# Editing a minibinder against a SprT-like protein

The target was a SprT-like family protein from Nitrososphaera.

Target sequence: MLRFTRVAEAKFSGEFQERVLKVYGLFPELAEHDIKCGYIRKGMRLLGTARGWTTPKQISLQPNVGRMTIAHELTHLLQGSDGVPHGEKACDIWAVARLPAEMLDEQPYYLLRHWHRERWLRNRVQAKALCERAIGVRRTERNYIKWLSGELRHLK

Starting binder sequence: MAARRVNFGPEARRFLRSLPEEEARRILERGGVPYASLLSGTATAPAPSTPPGTVPFYRHGDVLIIFVYEDDGVDVIPRPLRRRRRRR

Modelled complex:
């Protein structure tokens, strides 16, 4: 179950809290864990963090971050323990693959940091499909991220 | 202000303990964390004045050391960097 810290409850709008809970609902692997969602001050250089080794497990977010950022931090809680490989690009790949395309409101920062928002919105359906394929390709292709980057370069 | 817990992730603790004491002490001082906390792994320190939700980080070589200030403590997190992956 995901709960907000006292500071996060005070600082996050009800609308943003609902956004976090909606994205959390896409992570059934986390239903058996206690999870806290904490607050990061606006203006900090990090939009989010995750700590999977604590009890409860925890993420922390700046107010009003996009659904992709929320999913990225929740995906960190699946790395190692639930079959998601370590690393920031892997976190982006698995988060993009998990979210429905209509919820992919930001480009994945580590995978596609050079893309502007318009290019991402135009291509997010196809990019999601490529991320799903990269997860499968990983079983037979050691450098699956390089393969994925090559495929993504073709999207205009 | 009440004393706050200091929590090290196991990777953060291992990394910081692998450094010469002087280096680890300097890193922790930037985050207001006593070096003795590293030796015990979990400790209570005097409450810092840093407001909850403050998340400073400091680079040490190819690792970021991140301090996450909560209302009940501070967590210390390492994040490895891969320079060639972030730059052309």
């Amino acid at each position: 179950m995901l709960r907000f810290t006292r500071v996060a409850e005070a600082k996050f709008s009800g609308e943003f809290q609902e956004r976090v809970l909606k994205v959390y609902g896409l992570f059934p692997e986390l239903a058996e864990h206690d999870i806290k969602c904490g607050y990061i001050r606006k203006g900090m250089r990090l939009l989010g963090t995750a700590r999977g080794w604590t009890t409860p497990k925890q993420i922390s977010l700046q107010p009003n971050v996009g659904r992709m950022t929320i999913a990225h931090e929740l995906t960190h809680l699946l790395q190692g323990s639930d079959g998601v490989p370590h690393g920031e690009k892997a976190c982006d790949i698995w988060a993009v693959a998990r979210l429905p395309a209509e919820m992919l409101d930001e480009q994945p920062y580590y995978l596609l940091r050079h893309w502007h928002r318009e290019r991402w919105l135009r291509n997010r359906v196809q990019a999601k499909a490529l991320c799903e394929r990269a997860i499968g390709v990983r079983r037979t292709e050691r450098n699956y991220i390089k393969w994925l980057s090559g495929e993504l370069r073709h999207l205009k | 202000m009440a004393a706050r817990r200091v929590n090290f992730g196991p990777e953060a603790r291992r990394f910081l303990r692998s450094l010469p004491e002087e280096e680890a002490r300097r890193i922790l001082e930037r985050g207001g964390v006593p070096y003795a906390s590293l030796l015990s792994g979990t400790a209570t320190a005097p409450a810092p004045s840093t407001p909850p939700g403050t998340v400073p980080f400091y680079r040490h070589g190819d690792v970021l050391i991140i301090f996450v200030y909560e209302d009940d403590g501070v967590d210390v997190i390492p994040r490895p960097l891969r320079r060639r992956r972030r730059r052309r």

All structures and outcomes here were predicted rather than measured, and real binding may differ.

## Step 1: P51I+F57W

Binder loop residue P51 grazed target R41, while F57, on the second strand, rested against target R45 and L46. According to the prediction, P51I+F57W made the binder worse at holding the target. No reliable pose emerged. Tryptophan may have been too bulky, or the loop may have needed proline's stiffness. The starting sequence remained the working design.

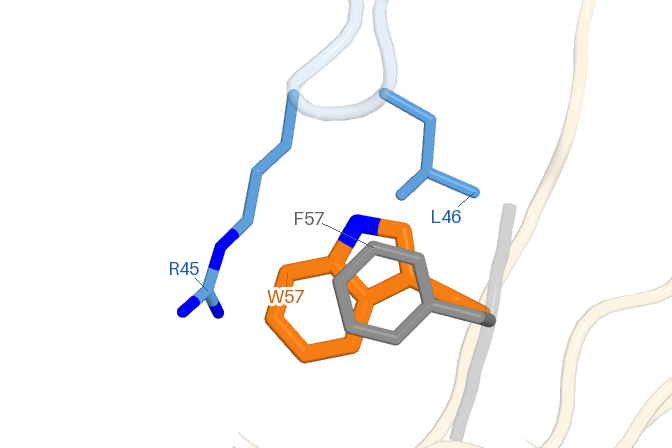
F57W beside target R45 and L46, with the old side chain gray, the new one orange and target residues blue. Dashes in these pictures mark polar contacts in a single prediction; the text goes by what most predictions agree on, which may be fewer bonds.

## Step 2: T54M+I66L+I77V

Binder loop residue T54 brushed target R41 and M44. On the strands, I66 lay against target L46, and I77 against target R51 and W53. With T54M+I66L+I77V introduced, we saw far looser predicted binding. The variant could not be placed confidently and was dropped. Even conservative swaps change shape, so the strand edits may have spoiled a close fit.

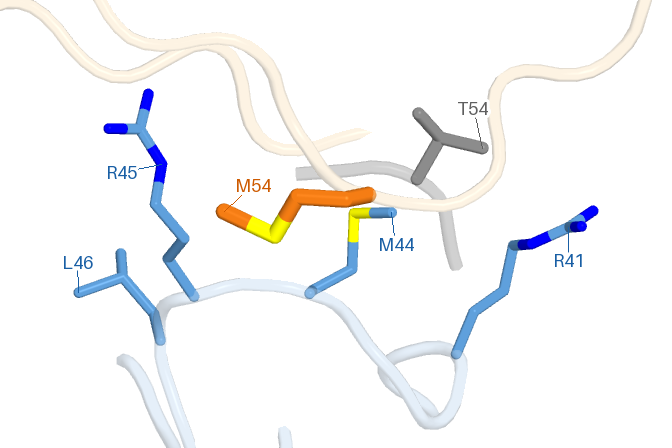
T54M near target R41, M44, R45 and L46.

## Step 3: T54W

This edit changed only binder T54, with its light touch on target R41 and M44. For T54W, the computed binding verdict was roughly neutral. Tryptophan packed against both residues and the pose shifted, so extra contact here apparently bought little. The working design kept threonine.

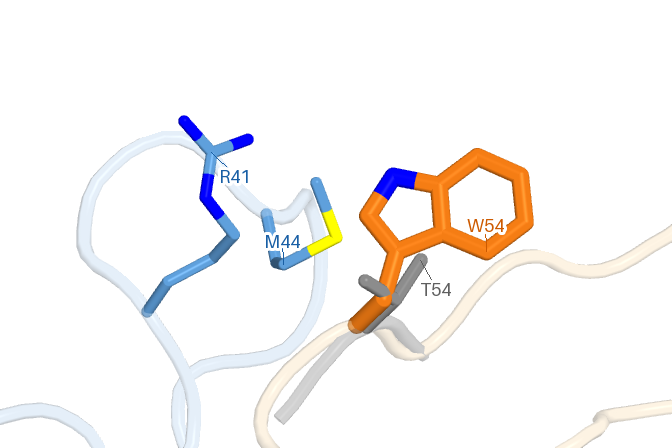
T54W beside target R41 and M44.

## Step 4: G9S+R85L

In the binder's loops, G9 skimmed target W53, and R85 had no lasting contact. G9S+R85L was flagged for a large predicted affinity gain, and both edits entered the working design.

In a shifted pose, S9 packed against target W53, while L85 grazed target R45, L46 and Y109. Binder V55 gained contact with target M44, and binder D71 hydrogen-bonded to the target backbone at R6, although binder R5 approached the like-charged target K36. Serine may have steadied a flexible loop, and losing an arginine may have eased repulsion near target R45. Neither edit was tested alone.

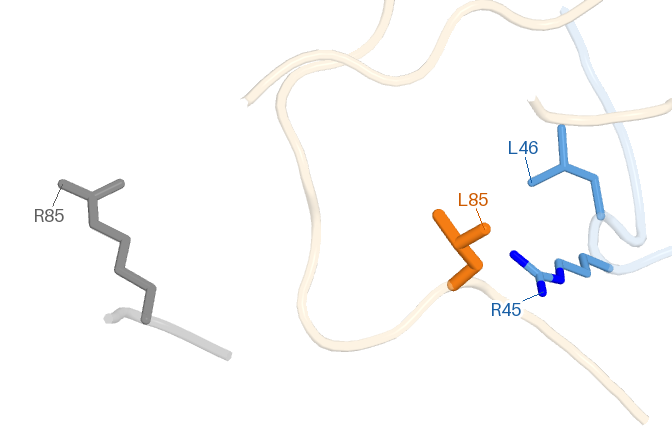
R85L near target R45 and L46.

## Step 5: E70R

Binder loop residue E70 formed a salt bridge with target R51 and hydrogen bonds with target Q58 and S60. The E70R variant lost a great deal of predicted affinity and was discarded. It had no dependable pose, plausibly because a long, positive side chain fitted this polar site poorly and repelled target R51.

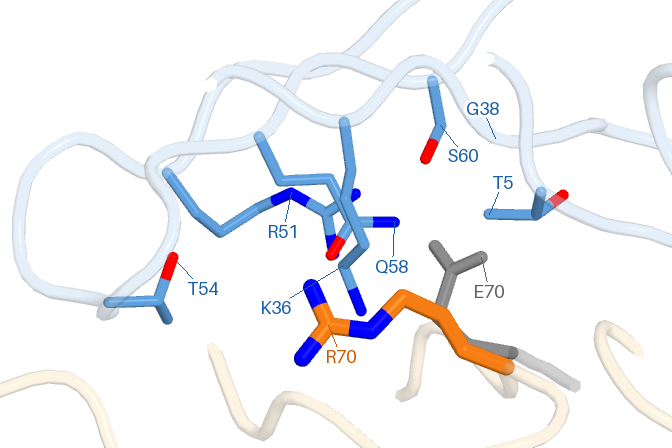
E70R among target residues including R51, Q58 and S60.

## Step 6: D72T+R79V+L85V

Binder loop residue D72 formed a salt bridge with target K36. R79, on the binder's fourth strand, formed another with target E88 and hydrogen-bonded to target Y110, while L85 grazed target R45, L46 and Y109. With D72T+R79V+L85V, computed affinity decreased sharply relative to the working design, which stayed unchanged.

T72 and V79 held no lasting contacts, and V85 only brushed target L46, Y109 and Y110. The lost salt bridges were a likely cause, though their separate costs were unknown.

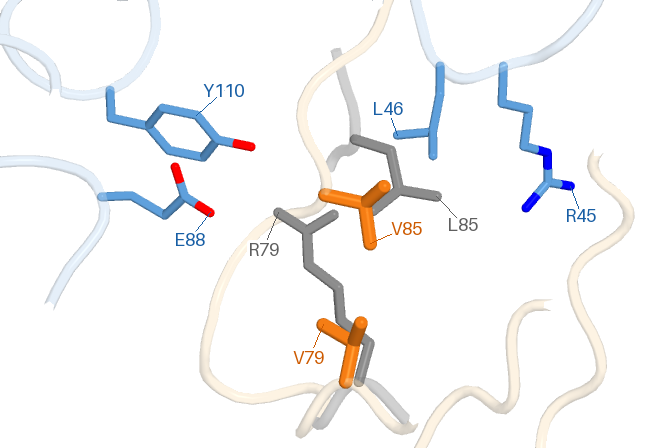
L85V and R79V with target R45, L46, E88 and Y110.

## Step 7: G73T+R82K

Neither binder G73, on the fourth strand, nor R82, in the tail, touched the target consistently. According to the prediction, G73T+R82K made the binder better at holding the target, and both edits were kept.

The new residues also lacked steady contacts. Binder R5 no longer sat near target K36, but binder D71 lost its hydrogen bonds to the target backbone at R6 and V7. These mixed changes did not clearly explain the gain.

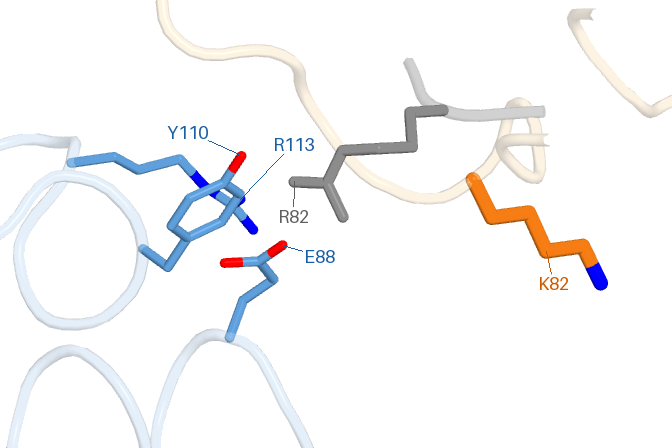
R82K with target E88, Y110 and R113.

## Step 8: G53Y+R84M

Binder loop residue G53 shared a backbone-to-backbone hydrogen bond with target R41. In the tail, R84 made a backbone hydrogen bond with target Y110 and lay against the like-charged target R113. Introducing G53Y+R84M gave far looser modelled binding, and the pair was dropped.

No trustworthy pose remained. Glycine permits backbone shapes that other residues resist, so tyrosine may have distorted the loop, though R84M could also have contributed.

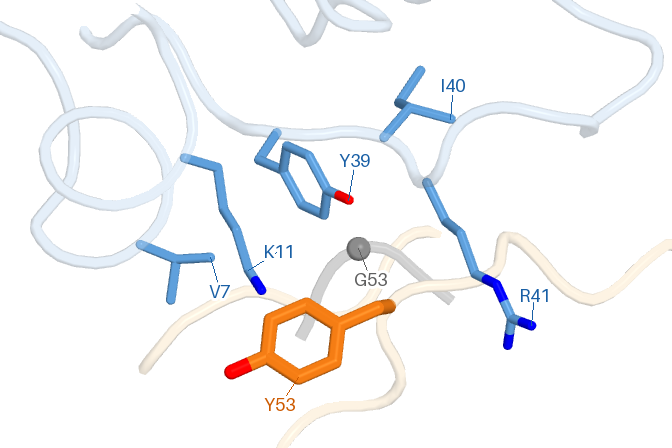
G53Y near target V7, Y39, I40 and R41.

## Step 9: I77M

In the working design, I77 on the fourth strand leaned on target R51. For I77M, the predicted binding verdict was favorable, and the edit was carried forward. Methionine contacted both R51 and W53 on the target, although binder D75 stopped packing against R51. The longer, flexible side chain probably reached the tryptophan ring more easily than branched isoleucine did.

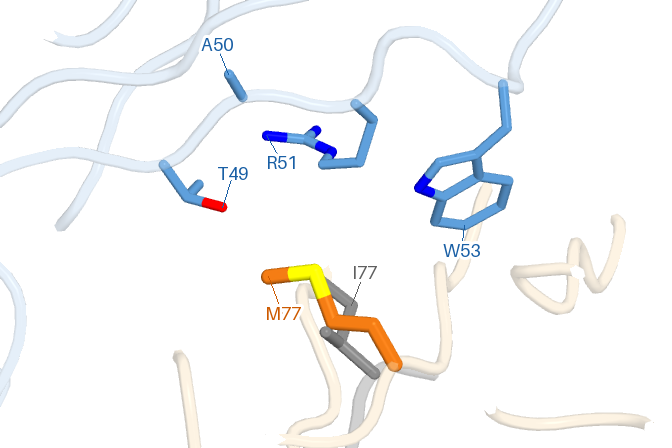
I77M with target T49, A50, R51 and W53.

## Step 10: V76W+R84Y

Binder V76, on the fourth strand, lightly touched target W53, and binder R84 now only grazed target Y109. V76W+R84Y was flagged for a large predicted affinity loss and left behind. The variant had no convincing pose. The aromatic rings may have been hard to accommodate, but the faint original contacts offered little explanation.

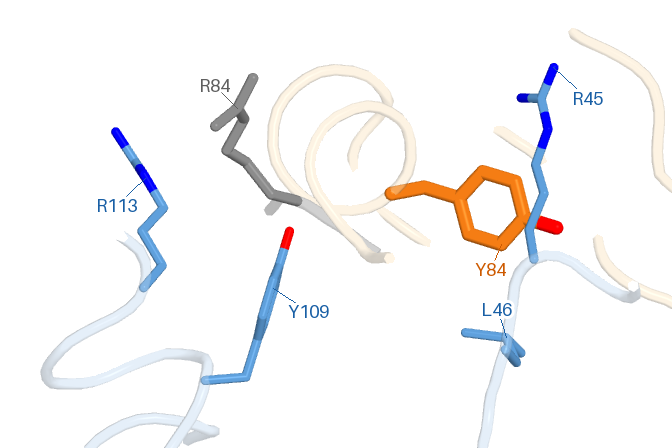
R84Y with target R45, L46, Y109 and R113.

## Step 11: V68D

Binder V68, on the third strand, sat against target T49 and R51. The V68D variant lost much of its computed affinity, so valine stayed. No reliable pose was found, despite the possibility of pairing with an arginine. Aspartate is a poor strand former and is costly to shield from water, and either property may have mattered.

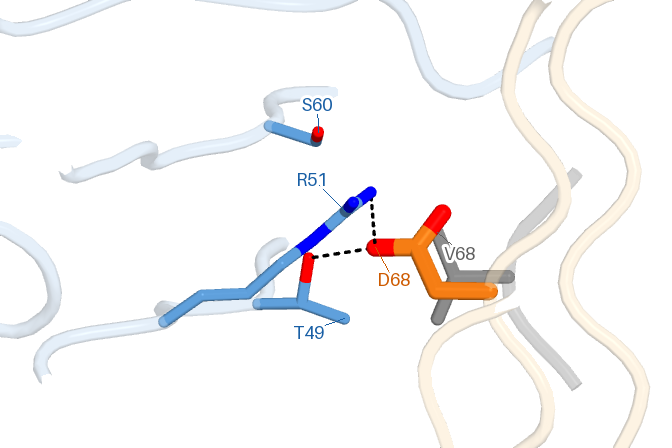
V68D near target T49, R51 and S60.

## Step 12: P51V+V76Y+L85I

These binder residues made only glancing contacts: P51 with target R41, V76 with target W53, and L85 with target R45, L46 and Y110. With P51V+V76Y+L85I, predicted affinity fell far below that of the working design, which was retained.

The variant could not be positioned with confidence. Replacing P51 and putting an aromatic at 76 had each featured in earlier losses, which cast suspicion on both without isolating either.

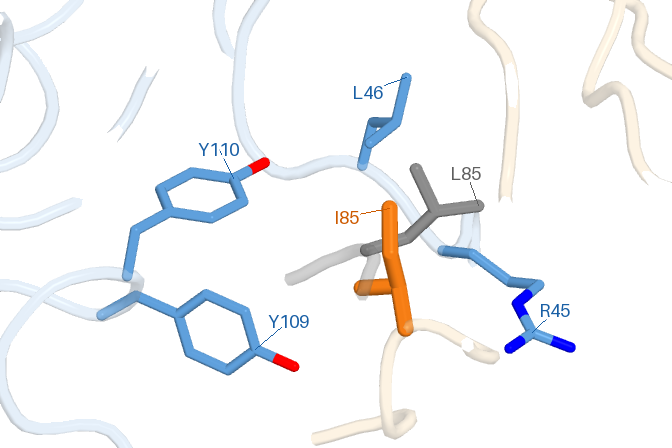
L85I with target R45, L46, Y109 and Y110.

## Step 13: E70D+P78A+R88V

Binder E70 still engaged target R51, Q58 and S60. P78, on the fourth strand, had no steady partner, and the binder's terminal R88 rested on target L47. According to the prediction, E70D+P78A+R88V made the binder better at holding the target, and all three edits joined the working design.

D70 kept only the hydrogen bond to target Q58, A78 made no lasting contact, and V88 brushed target G48, E73 and Y110. Binder N7 moved its packing from target W53 to R51, binder F8 gained a backbone hydrogen bond with target W53, and binder V55 reached target L46. Binder V68 stopped packing against target T49 and R51. The gain may have come from this wider rearrangement, and no single edit could be credited.

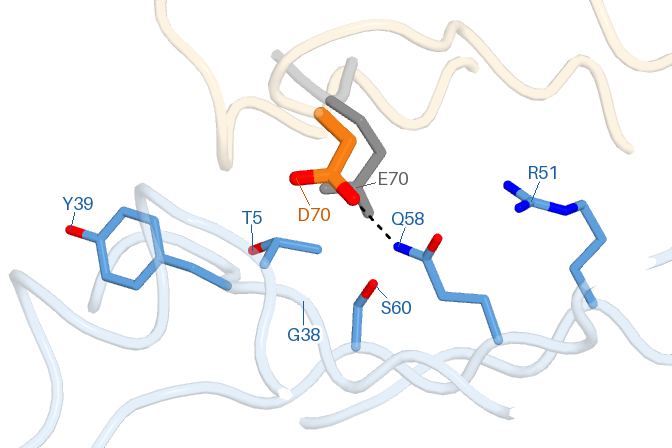
E70D among target residues including R51, Q58 and S60.

## Step 14: F57P+V88R

Binder F57 lay against target R45 and L46, while binder V88 skimmed target G48, E73 and Y110. With F57P+V88R introduced, we saw much looser predicted binding, and neither edit was kept.

P57 contacted target M44 instead, and R88 found no steady partner. Binder V55 lost target L46, although binder I66 and R83 gained contacts with target L46 and Y110, respectively. Proline lacks both the aromatic ring and a backbone NH, so it may have weakened the packing and the strand together.

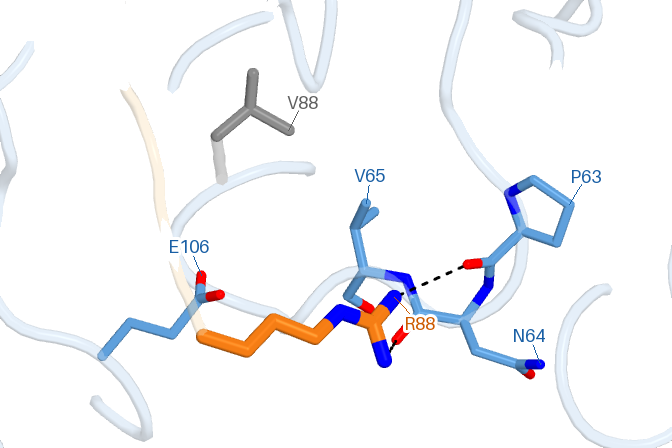
V88R with target P63, N64, V65 and E106.

## Step 15: P10A+D70H

Binder P10, in the first helix, rested on target W53, and binder D70 hydrogen-bonded to target Q58. For P10A+D70H, the modelled binding verdict was strongly unfavorable, and the working design stood. No dependable pose emerged. Proline rings often stack well on tryptophan, so alanine may have removed an anchor, though histidine could have shared the blame.

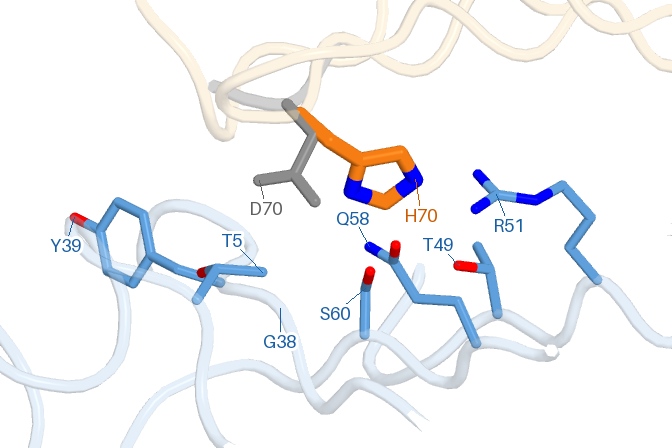
D70H near target T49, R51, Q58 and S60.

## Step 16: A3E+D70H+V88R

Binder loop residue A3 had no regular contact, D70 hydrogen-bonded to target Q58, and V88 grazed target G48, E73 and Y110. A3E+D70H+V88R was flagged for a predicted affinity loss and was not adopted.

E3 found no partner, H70 packed against target Q58 and hydrogen-bonded to Q58 and S60, and R88 brushed target L47. Binder T73 gained a hydrogen bond to target R51, while binder V55 lost target L46. The added hydrogen bonds may not have offset that lost packing or the missing negative charge at 70. Because histidine allowed a pose here, suspicion for the previous step leaned toward P10A.

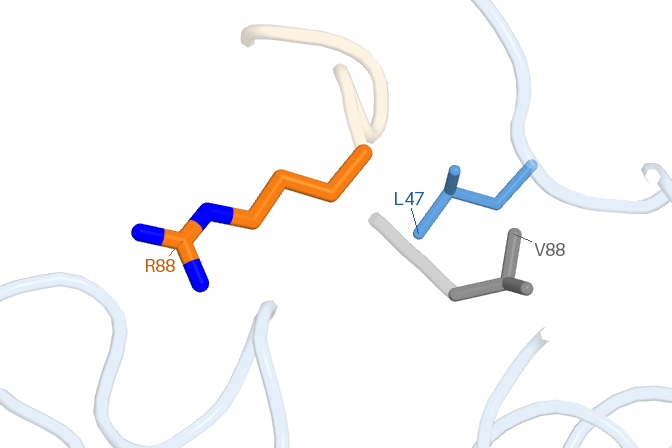
V88R beside target L47.

## The final design

The best design came from step 13 and carried G9S+E70D+G73T+I77M+P78A+R82K+R85L+R88V. It was predicted to bind far better than the start, with a confidently modelled interface.

Final binder sequence: MAARRVNFSPEARRFLRSLPEEEARRILERGGVPYASLLSGTATAPAPSTPPGTVPFYRHGDVLIIFVYDDDTVDVMARPLKRRLRRV

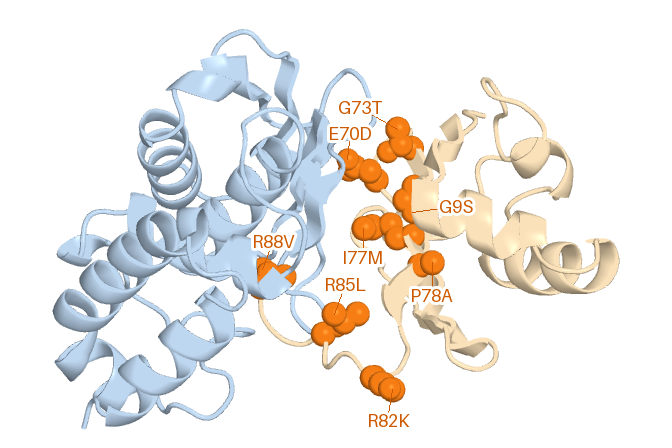
The final complex, with the target pale blue, the binder pale orange and side chains that differ from the start as orange spheres.

## What this target wants from a binder

The predictions favored surrounding target W53 with small S9, rigid P10, flexible M77 and a backbone hydrogen bond from F8. At a second patch, the binder's hydrophobic V55 and F57 covered target I40, M44, R45 and L46, while binder G53 bonded to the backbone of target R41. Binder P52 and D71 met target V7, and the tail lay against target Y109 and L47.

The favored polar contacts paired binder D75 with target R51, binder R79 with target E88, and an acidic residue at binder position 70 with target Q58. A salt bridge from position 70 was dispensable.

The clearest things to avoid in the binder, each tested alone, were arginine at 70 and aspartate at 68. Replacing P10, P51, G53, F57 or R79, or placing an aromatic at 76, also accompanied predicted losses, but only in combination with other edits. Extra contacts alone did not reliably improve predicted binding.